# Side chains at the interface of a minibinder and exodeoxyribonuclease VII

The target is the small subunit of exodeoxyribonuclease VII from Odoribacteraceae.

Target sequence: MEDKLTYKSAMEEIESLVKLLEENKLDVDELSEKVKRMAVLVEFCKSKLHRTEEDVNNVLKSITE

Starting binder sequence: PPLPDLTGKSLEEMRDALQEWLAEFMAEHPRKFERALGALARVLEAISKLKAARKAGAGAGEIQRAESNLNNAVENAKREVRAM

Predicted complex (target, then binder):
């Protein structure tokens, strides 16, 4: 089964994509595809951090109520 | 930023320490992601411009400038993504 996307796996895939860019062997269509994938992964990581902020704020709210 | 030491703190002190940590964490990390997203968007824009110049039959100088702009955008994107 395909591994589900996690913060850690997304960061690992982002690093792999950066290494592909360093090889400088991609045509513009391949480059566009990889850059779009990186954008999806970065957005996922950003969303994961926002979810964590909401979770912490909910816990803090329950303490102060 | 490292997690705060909560040892011996009252409930109110723990709340305040966690809120301060969260604010610092959220100020640093989202900004880095936004910079990376902006850099990736600029790569896609540079690709679009290069493809448009090629389709229009632009001269070699215009193609070379579009290729240089793409290379610069890619180098910047690698830097910003690695800074995350």
């Amino acid at each position: 089964m395909e591994d589900k996307l996690t913060y850690k796996s997304a960061m690992e895939e982002i690093e792999s994509l950066v290494k592909l860019l360093e090889e400088n062997k991609l045509d513009v269509d391949e480059l566009s595809e990889k850059v779009k994938r990186m954008a999806v992964l970065v957005e996922f990581c950003k969303s994961k951090l926002h979810r964590t902020e909401e979770d912490v704020n909910n816990v803090l709210k329950s303490i102060t109520e | 930023p490292p997690l705060p030491d909560l040892t011996g703190k009252s409930l109110e002190e723990m709340r305040d320490a966690l809120q301060e940590w969260l604010a610092e964490f959220m100020a640093e990390h989202p900004r880095k992601f936004e910079r990376a997203l902006g850099a990736l968007a600029r790569v896609l824009e540079a690709i679009s411009k290069l493809k448009a110049a090629r389709k229009a039959g632009a001269g070699a100088g215009e193609i070379q400038r579009a290729e240089s702009n793409l290379n610069n955008a890619v180098e910047n994107a690698k830097r910003e993504v690695r800074a995350m």

All structures and binding outcomes here are computed predictions, and none is measured in an experiment.

## The binder's two helices and its C-terminus

Trial 1 changes M to L at position 26, in helix 1, and this binder is predicted to outbind its parent, the starting design. The methionine lies against target L49 and E53, whereas the shorter leucine only grazes E53. Elsewhere, binder L3 reaches target T52 and binder L18 reaches target V56 and V59, while binder F33 and E34 give up some packing. Since leucine itself touches less, the benefit may come from this redistribution of contacts. The L26 design becomes the parent, the best design so far and the basis for further mutations.

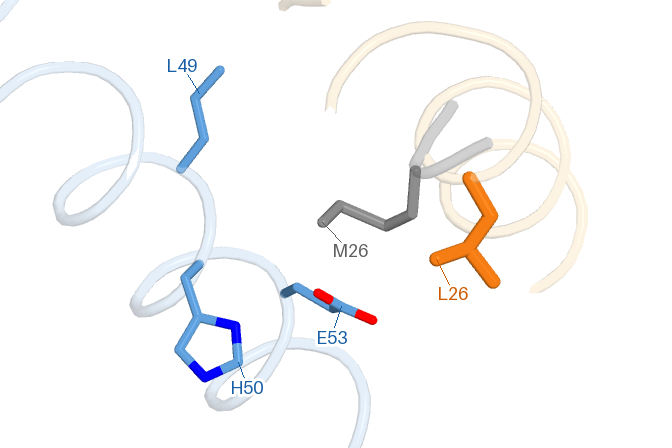
M to L at position 26 beside target L49, H50 and E53, with the old side chain gray, the new one orange and target residues blue. In every panel, a dashed line is a polar contact in that particular model; the discussion ignores those that don't recur across predictions.

Trial 2 combines L to E at position 18 with V to G at position 74; relative to the parent, predicted binding deteriorates. Binder L18 rests on a nonpolar patch of target V56, V59 and L60, and binder V74 brushes target L31. Neither replacement keeps a stable contact, and binder R15 and W21 also lose packing. A charged glutamate is a poor partner for that patch, and glycine tends to destabilize a helix, so either mutation could be responsible. Both are dropped.

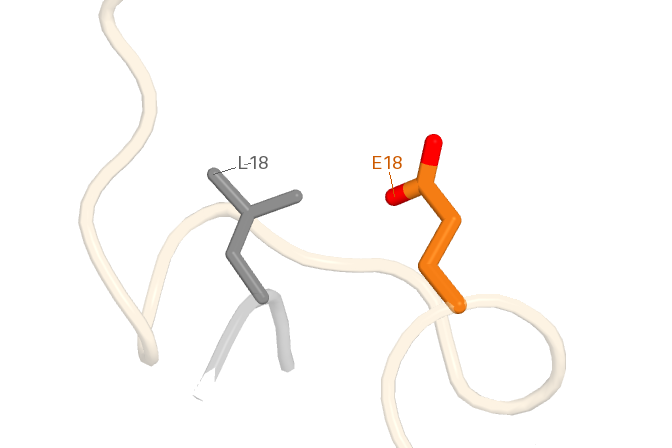
L to E at position 18, with the old binder laid onto the new pose and no target residue near enough to draw.

In trial 3, introducing K to I at position 78 is expected to leave binding intact. From helix 2, either side chain meets target V18, L21 and E22. This suggests that lysine serves here largely through its hydrocarbon stem, which isoleucine can replace. Some helix 1 contacts shift back toward the starting arrangement without evident cost. The parent keeps K78.

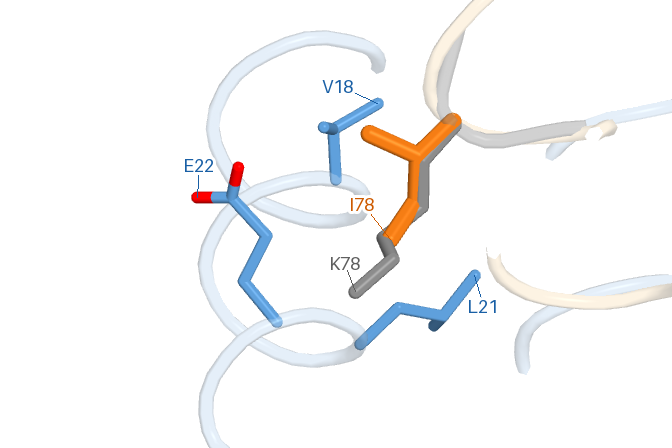
K to I at position 78, with target V18, L21 and E22.

With the parent as the baseline, R to W at position 54 lowers modelled affinity in trial 4. The arginine only skims target V28, while tryptophan settles against it, so a new contact is no guarantee of a better design. The shifts elsewhere are those seen without penalty in trial 3, and the contacts do not explain the loss. The large ring may simply be awkward at this edge of the interface. R54 stays.

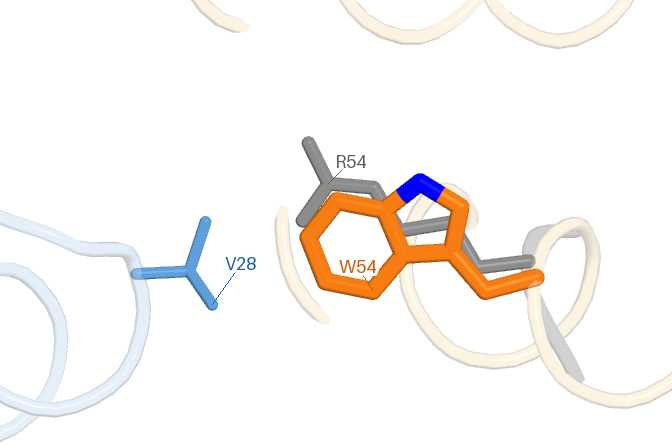
R to W at position 54, with target V28.

In trial 5, the binder with M to Y at position 84 is predicted to underperform the parent by a wide margin. The terminal methionine nestles against target M11 and V42. With tyrosine, the binder cannot be placed reliably on the target, so there are no new contacts to interpret. One plausible reading is that this nonpolar site accepts a slim, flexible chain but not a rigid ring with a polar tip. M84 is retained.

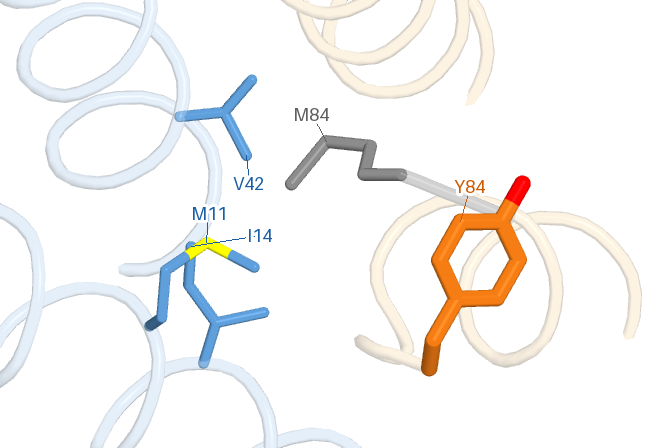
M to Y at position 84, with the variant laid onto the parent's pose beside target M11, I14 and V42.

## Along helix 1 and across to position 78

Trial 6 makes P to D at position 30; relative to the parent, computed binding improves. Proline has no lasting contact with the target, whereas aspartate forms a hydrogen bond to target H50. Binder R15 also gains a hydrogen bond to target T64, and binder L26 now lies against target L49 and E53, although the contacts that binder L3 and L18 acquired in trial 1 disappear.

Two explanations are available. The new polar contact may help directly, or helix 1 may benefit from losing a proline, which lacks the backbone NH needed for helical hydrogen bonding. The parent now carries L26 and D30.

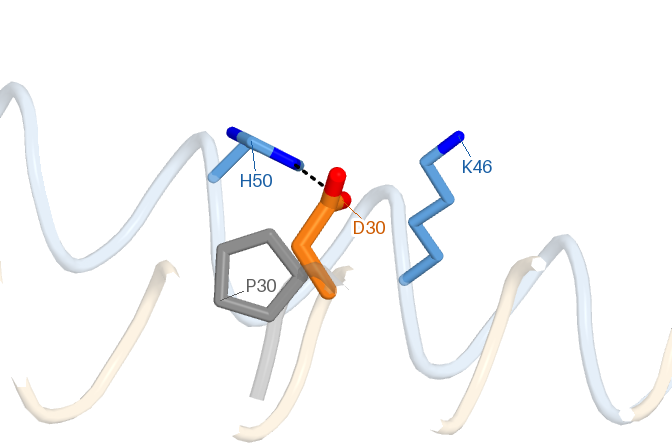
P to D at position 30, with target K46 and H50.

In trial 7, introducing K to I at position 78 on this new parent leaves predicted binding about where it is. Isoleucine again covers target V18, L21 and E22, just as lysine does. Binder V43 picks up target L31 and binder V81 picks up target M38, but these additions bring no clear advantage. The mutation is not adopted here.

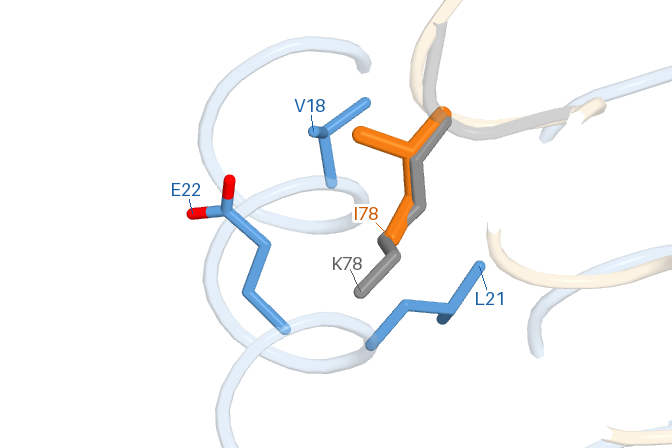
K to I at position 78 in the D30 design, with target V18, L21 and E22.

Against the same parent, D to H at position 30 keeps modelled affinity at baseline in trial 8. The hydrogen bond to target H50 goes, and histidine leans on target K46 instead. That particular bond therefore appears replaceable. Aspartate and histidine both reach the target and both restore the backbone NH, and either shared property could account for the gain over proline. D30 stays.

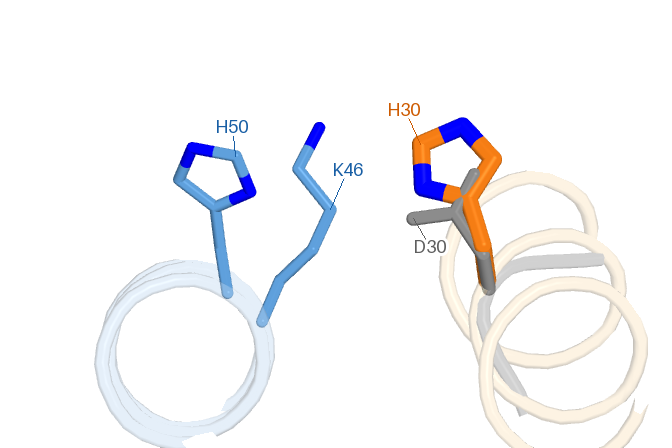
D to H at position 30, with target K46 and H50.

In trial 9, the binder with E to T at position 12 is predicted to match the parent. Both side chains make only glancing contact with target T64. With so little surface involved, neither the length nor the charge of glutamate seems important. The parent keeps E12.

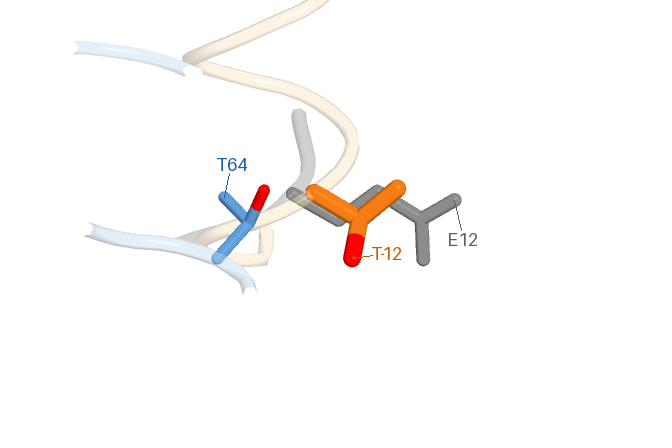
E to T at position 12, with target T64.

Trial 10 pairs L to M at position 26 with K to I at position 78; relative to the parent, predicted binding improves. Methionine keeps leucine's contacts with target L49 and E53 and extends to target H50. Isoleucine retains target V18, L21 and E22, while nearby binder V74 gains target L21 and binder V81 gains target M38.

Isoleucine alone is neutral on this parent, which points to methionine or to the combination; methionine alone is not tried on it. Recall that leucine is preferred in trial 1, where the binder has P30 and K78. The better residue at position 26 thus seems to depend on the rest of the binder. Both mutations are carried forward, giving a parent with M26, D30 and I78.

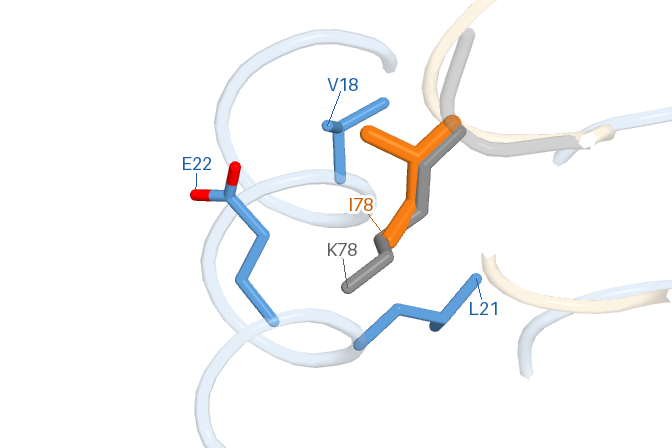
K to I at position 78, one of the paired mutations, with target V18, L21 and E22.

## The N-terminal loop and the start of helix 1

In trial 11, introducing L to K at position 11 is expected to preserve binding. Leucine makes a nonpolar contact with target I63. Lysine instead donates a hydrogen bond to the backbone of that residue and lies along target T64. At this end of the interface, one kind of interaction apparently substitutes for the other. L11 remains in the parent.

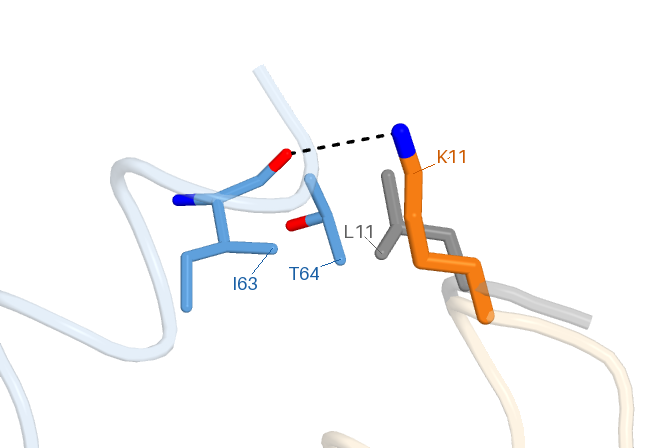
L to K at position 11, with target I63 and T64.

With the parent as the reference, T to S at position 7 and K to M at position 9 together hold computed affinity level in trial 12. Both positions lie in a binder loop, and neither engages the target consistently before or after the change. That probably explains why even the loss of a charge passes unnoticed. Neither mutation is kept.

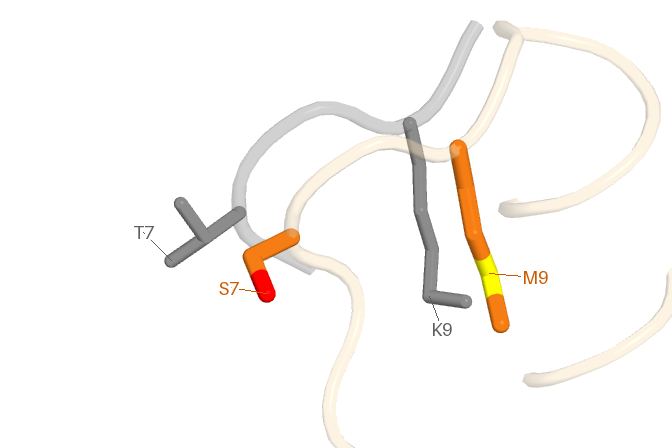
T to S at position 7 and K to M at position 9, with no target residue near enough to draw.

## The C-terminal halves of both binder helices

In trial 13, the binder with V to I at position 81 matches the parent in predicted binding. Valine touches target V18 and M38, while isoleucine keeps V18 alone. Both are branched, nonpolar residues, and the site seems to accommodate the extra carbon without profiting from it. V81 stays.

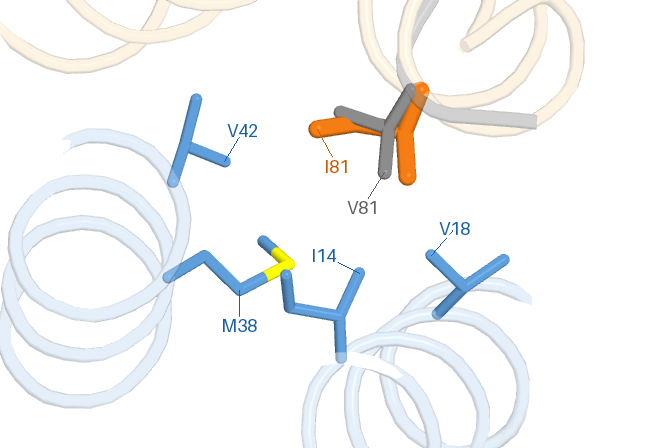
V to I at position 81, with target I14, V18, M38 and V42.

Trial 14 combines R to L at position 54 with I to V at position 78; relative to the parent, modelled binding is essentially unchanged. Leucine gives up arginine's faint contact with target V28. Valine holds target V18 and E22 but no longer reaches target L21, and binder V43 gains target L31. Both smaller side chains appear tolerable, although opposing effects could cancel within the pair. The parent is unchanged.

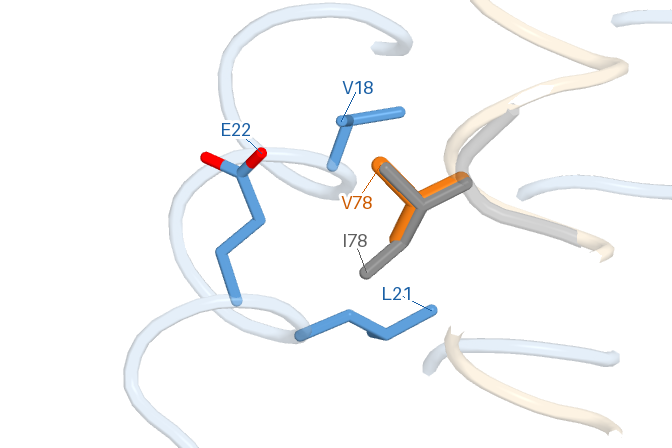
I to V at position 78, with target V18, L21 and E22.

In trial 15, introducing R to E at position 54 is predicted to leave binding intact. Glutamate finds no regular partner on the target, and binder V43 again meets target L31. Since reversing the charge costs nothing evident, the penalty for tryptophan in trial 4 more likely reflects its bulky ring than the removal of arginine. R54 is kept.

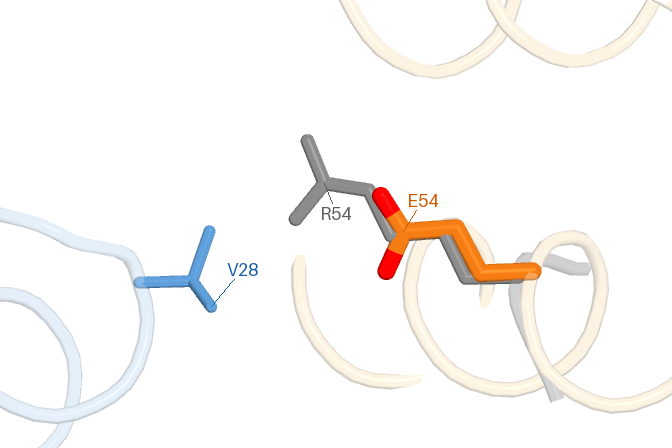
R to E at position 54, with target V28.

Compared with the parent, L to V at position 44 keeps computed affinity at baseline in trial 16. Leucine spans target S32, V35 and K36, whereas the shorter valine reaches only K36. The loss may be cushioned by its neighbors, since in the parent binder L40 and V43 also cover target V35, and binder I47 covers target S32. L44 stays.

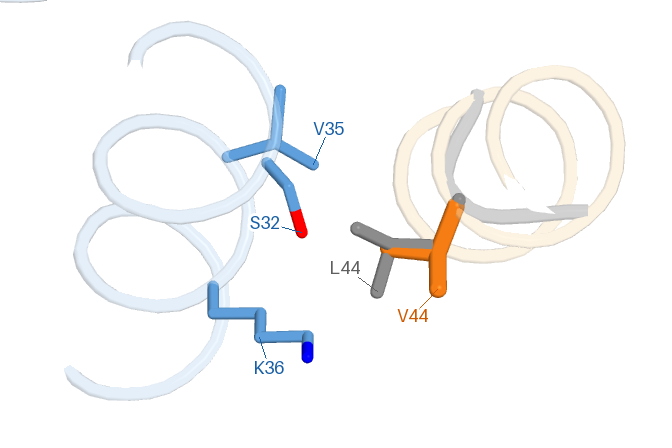
L to V at position 44, with target S32, V35 and K36.

In trial 17, the binder with L to W at position 40 and V to F at position 81 is predicted to fall far short of the parent. Leucine sits against target V35, M38 and A39, and tryptophan trades A39 for target L21. Phenylalanine keeps target V18 but exchanges target M38 for M11 and I14. Around them, binder H29, V74 and R82 lose their respective contacts with target L49, L21 and V18.

The two large rings may overfill a closely fitted nonpolar surface and push other parts of the binder away. Because they arrive together, neither can be assigned the loss. Both mutations are dropped.

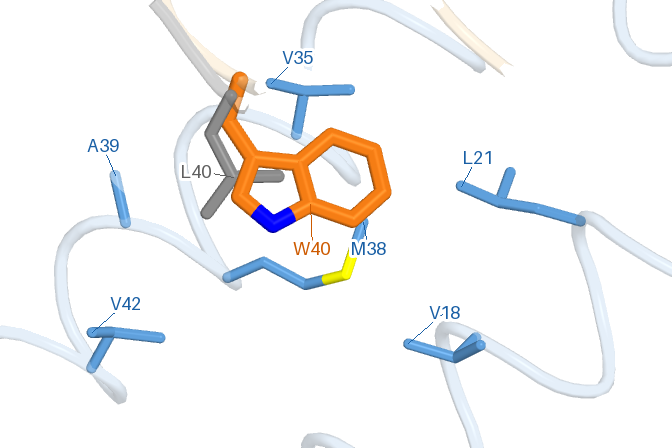
L to W at position 40, with target V18, L21, V35, M38, A39 and V42.

## The interface as a whole

The best design overall comes from trial 10 and is predicted to bind far better than the starting binder. Position 26 has returned to methionine, so the net mutations are P to D at position 30 and K to I at position 78.

Final binder sequence: PPLPDLTGKSLEEMRDALQEWLAEFMAEHDRKFERALGALARVLEAISKLKAARKAGAGAGEIQRAESNLNNAVENAIREVRAM

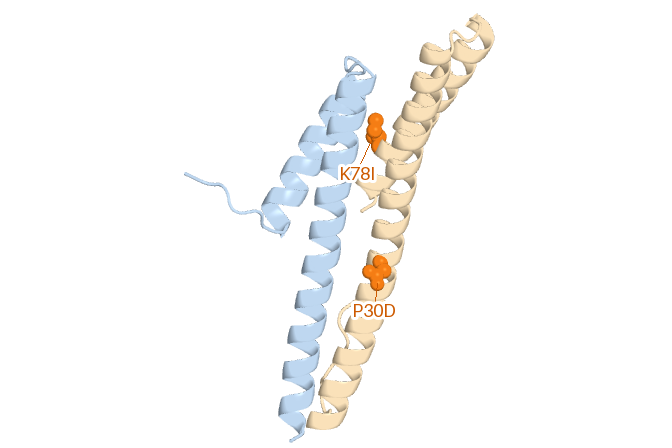
The final complex, with the target pale blue, the binder pale orange and the side chains that differ from the start shown as orange spheres.

The predictions favor a long, mostly nonpolar binder face laid along the target's helices. In helix 1, binder L18 and L22 cover target L60 and V56, binder F25, M26 and F33 gather around target L49, and binder L37, L40, V43, L44 and I47 follow the target from E43 back to L31. Binder V74, I78 and V81 cover target V18, L21 and M38, and the flexible binder M84 meets target M11 and V42. Salt bridges border this face, joining binder E34 to target K46, binder K51 to target D29, and binder R82 to target E15 and E22, though no trial mutates these residues.

At binder position 30, the predictions favor a polar residue that reaches the target, aspartate or histidine, over proline. With D30 present, they favor M26 together with I78. Moderately sized aliphatic side chains suit binder positions 40, 44 and 81, while positions 7, 9, 11 and 12 accept the changes tried. The changes they disfavor are tryptophan at 54, tyrosine at 84, large aromatic rings at 40 and 81 together, and a charged glutamate at 18 combined with glycine at 74.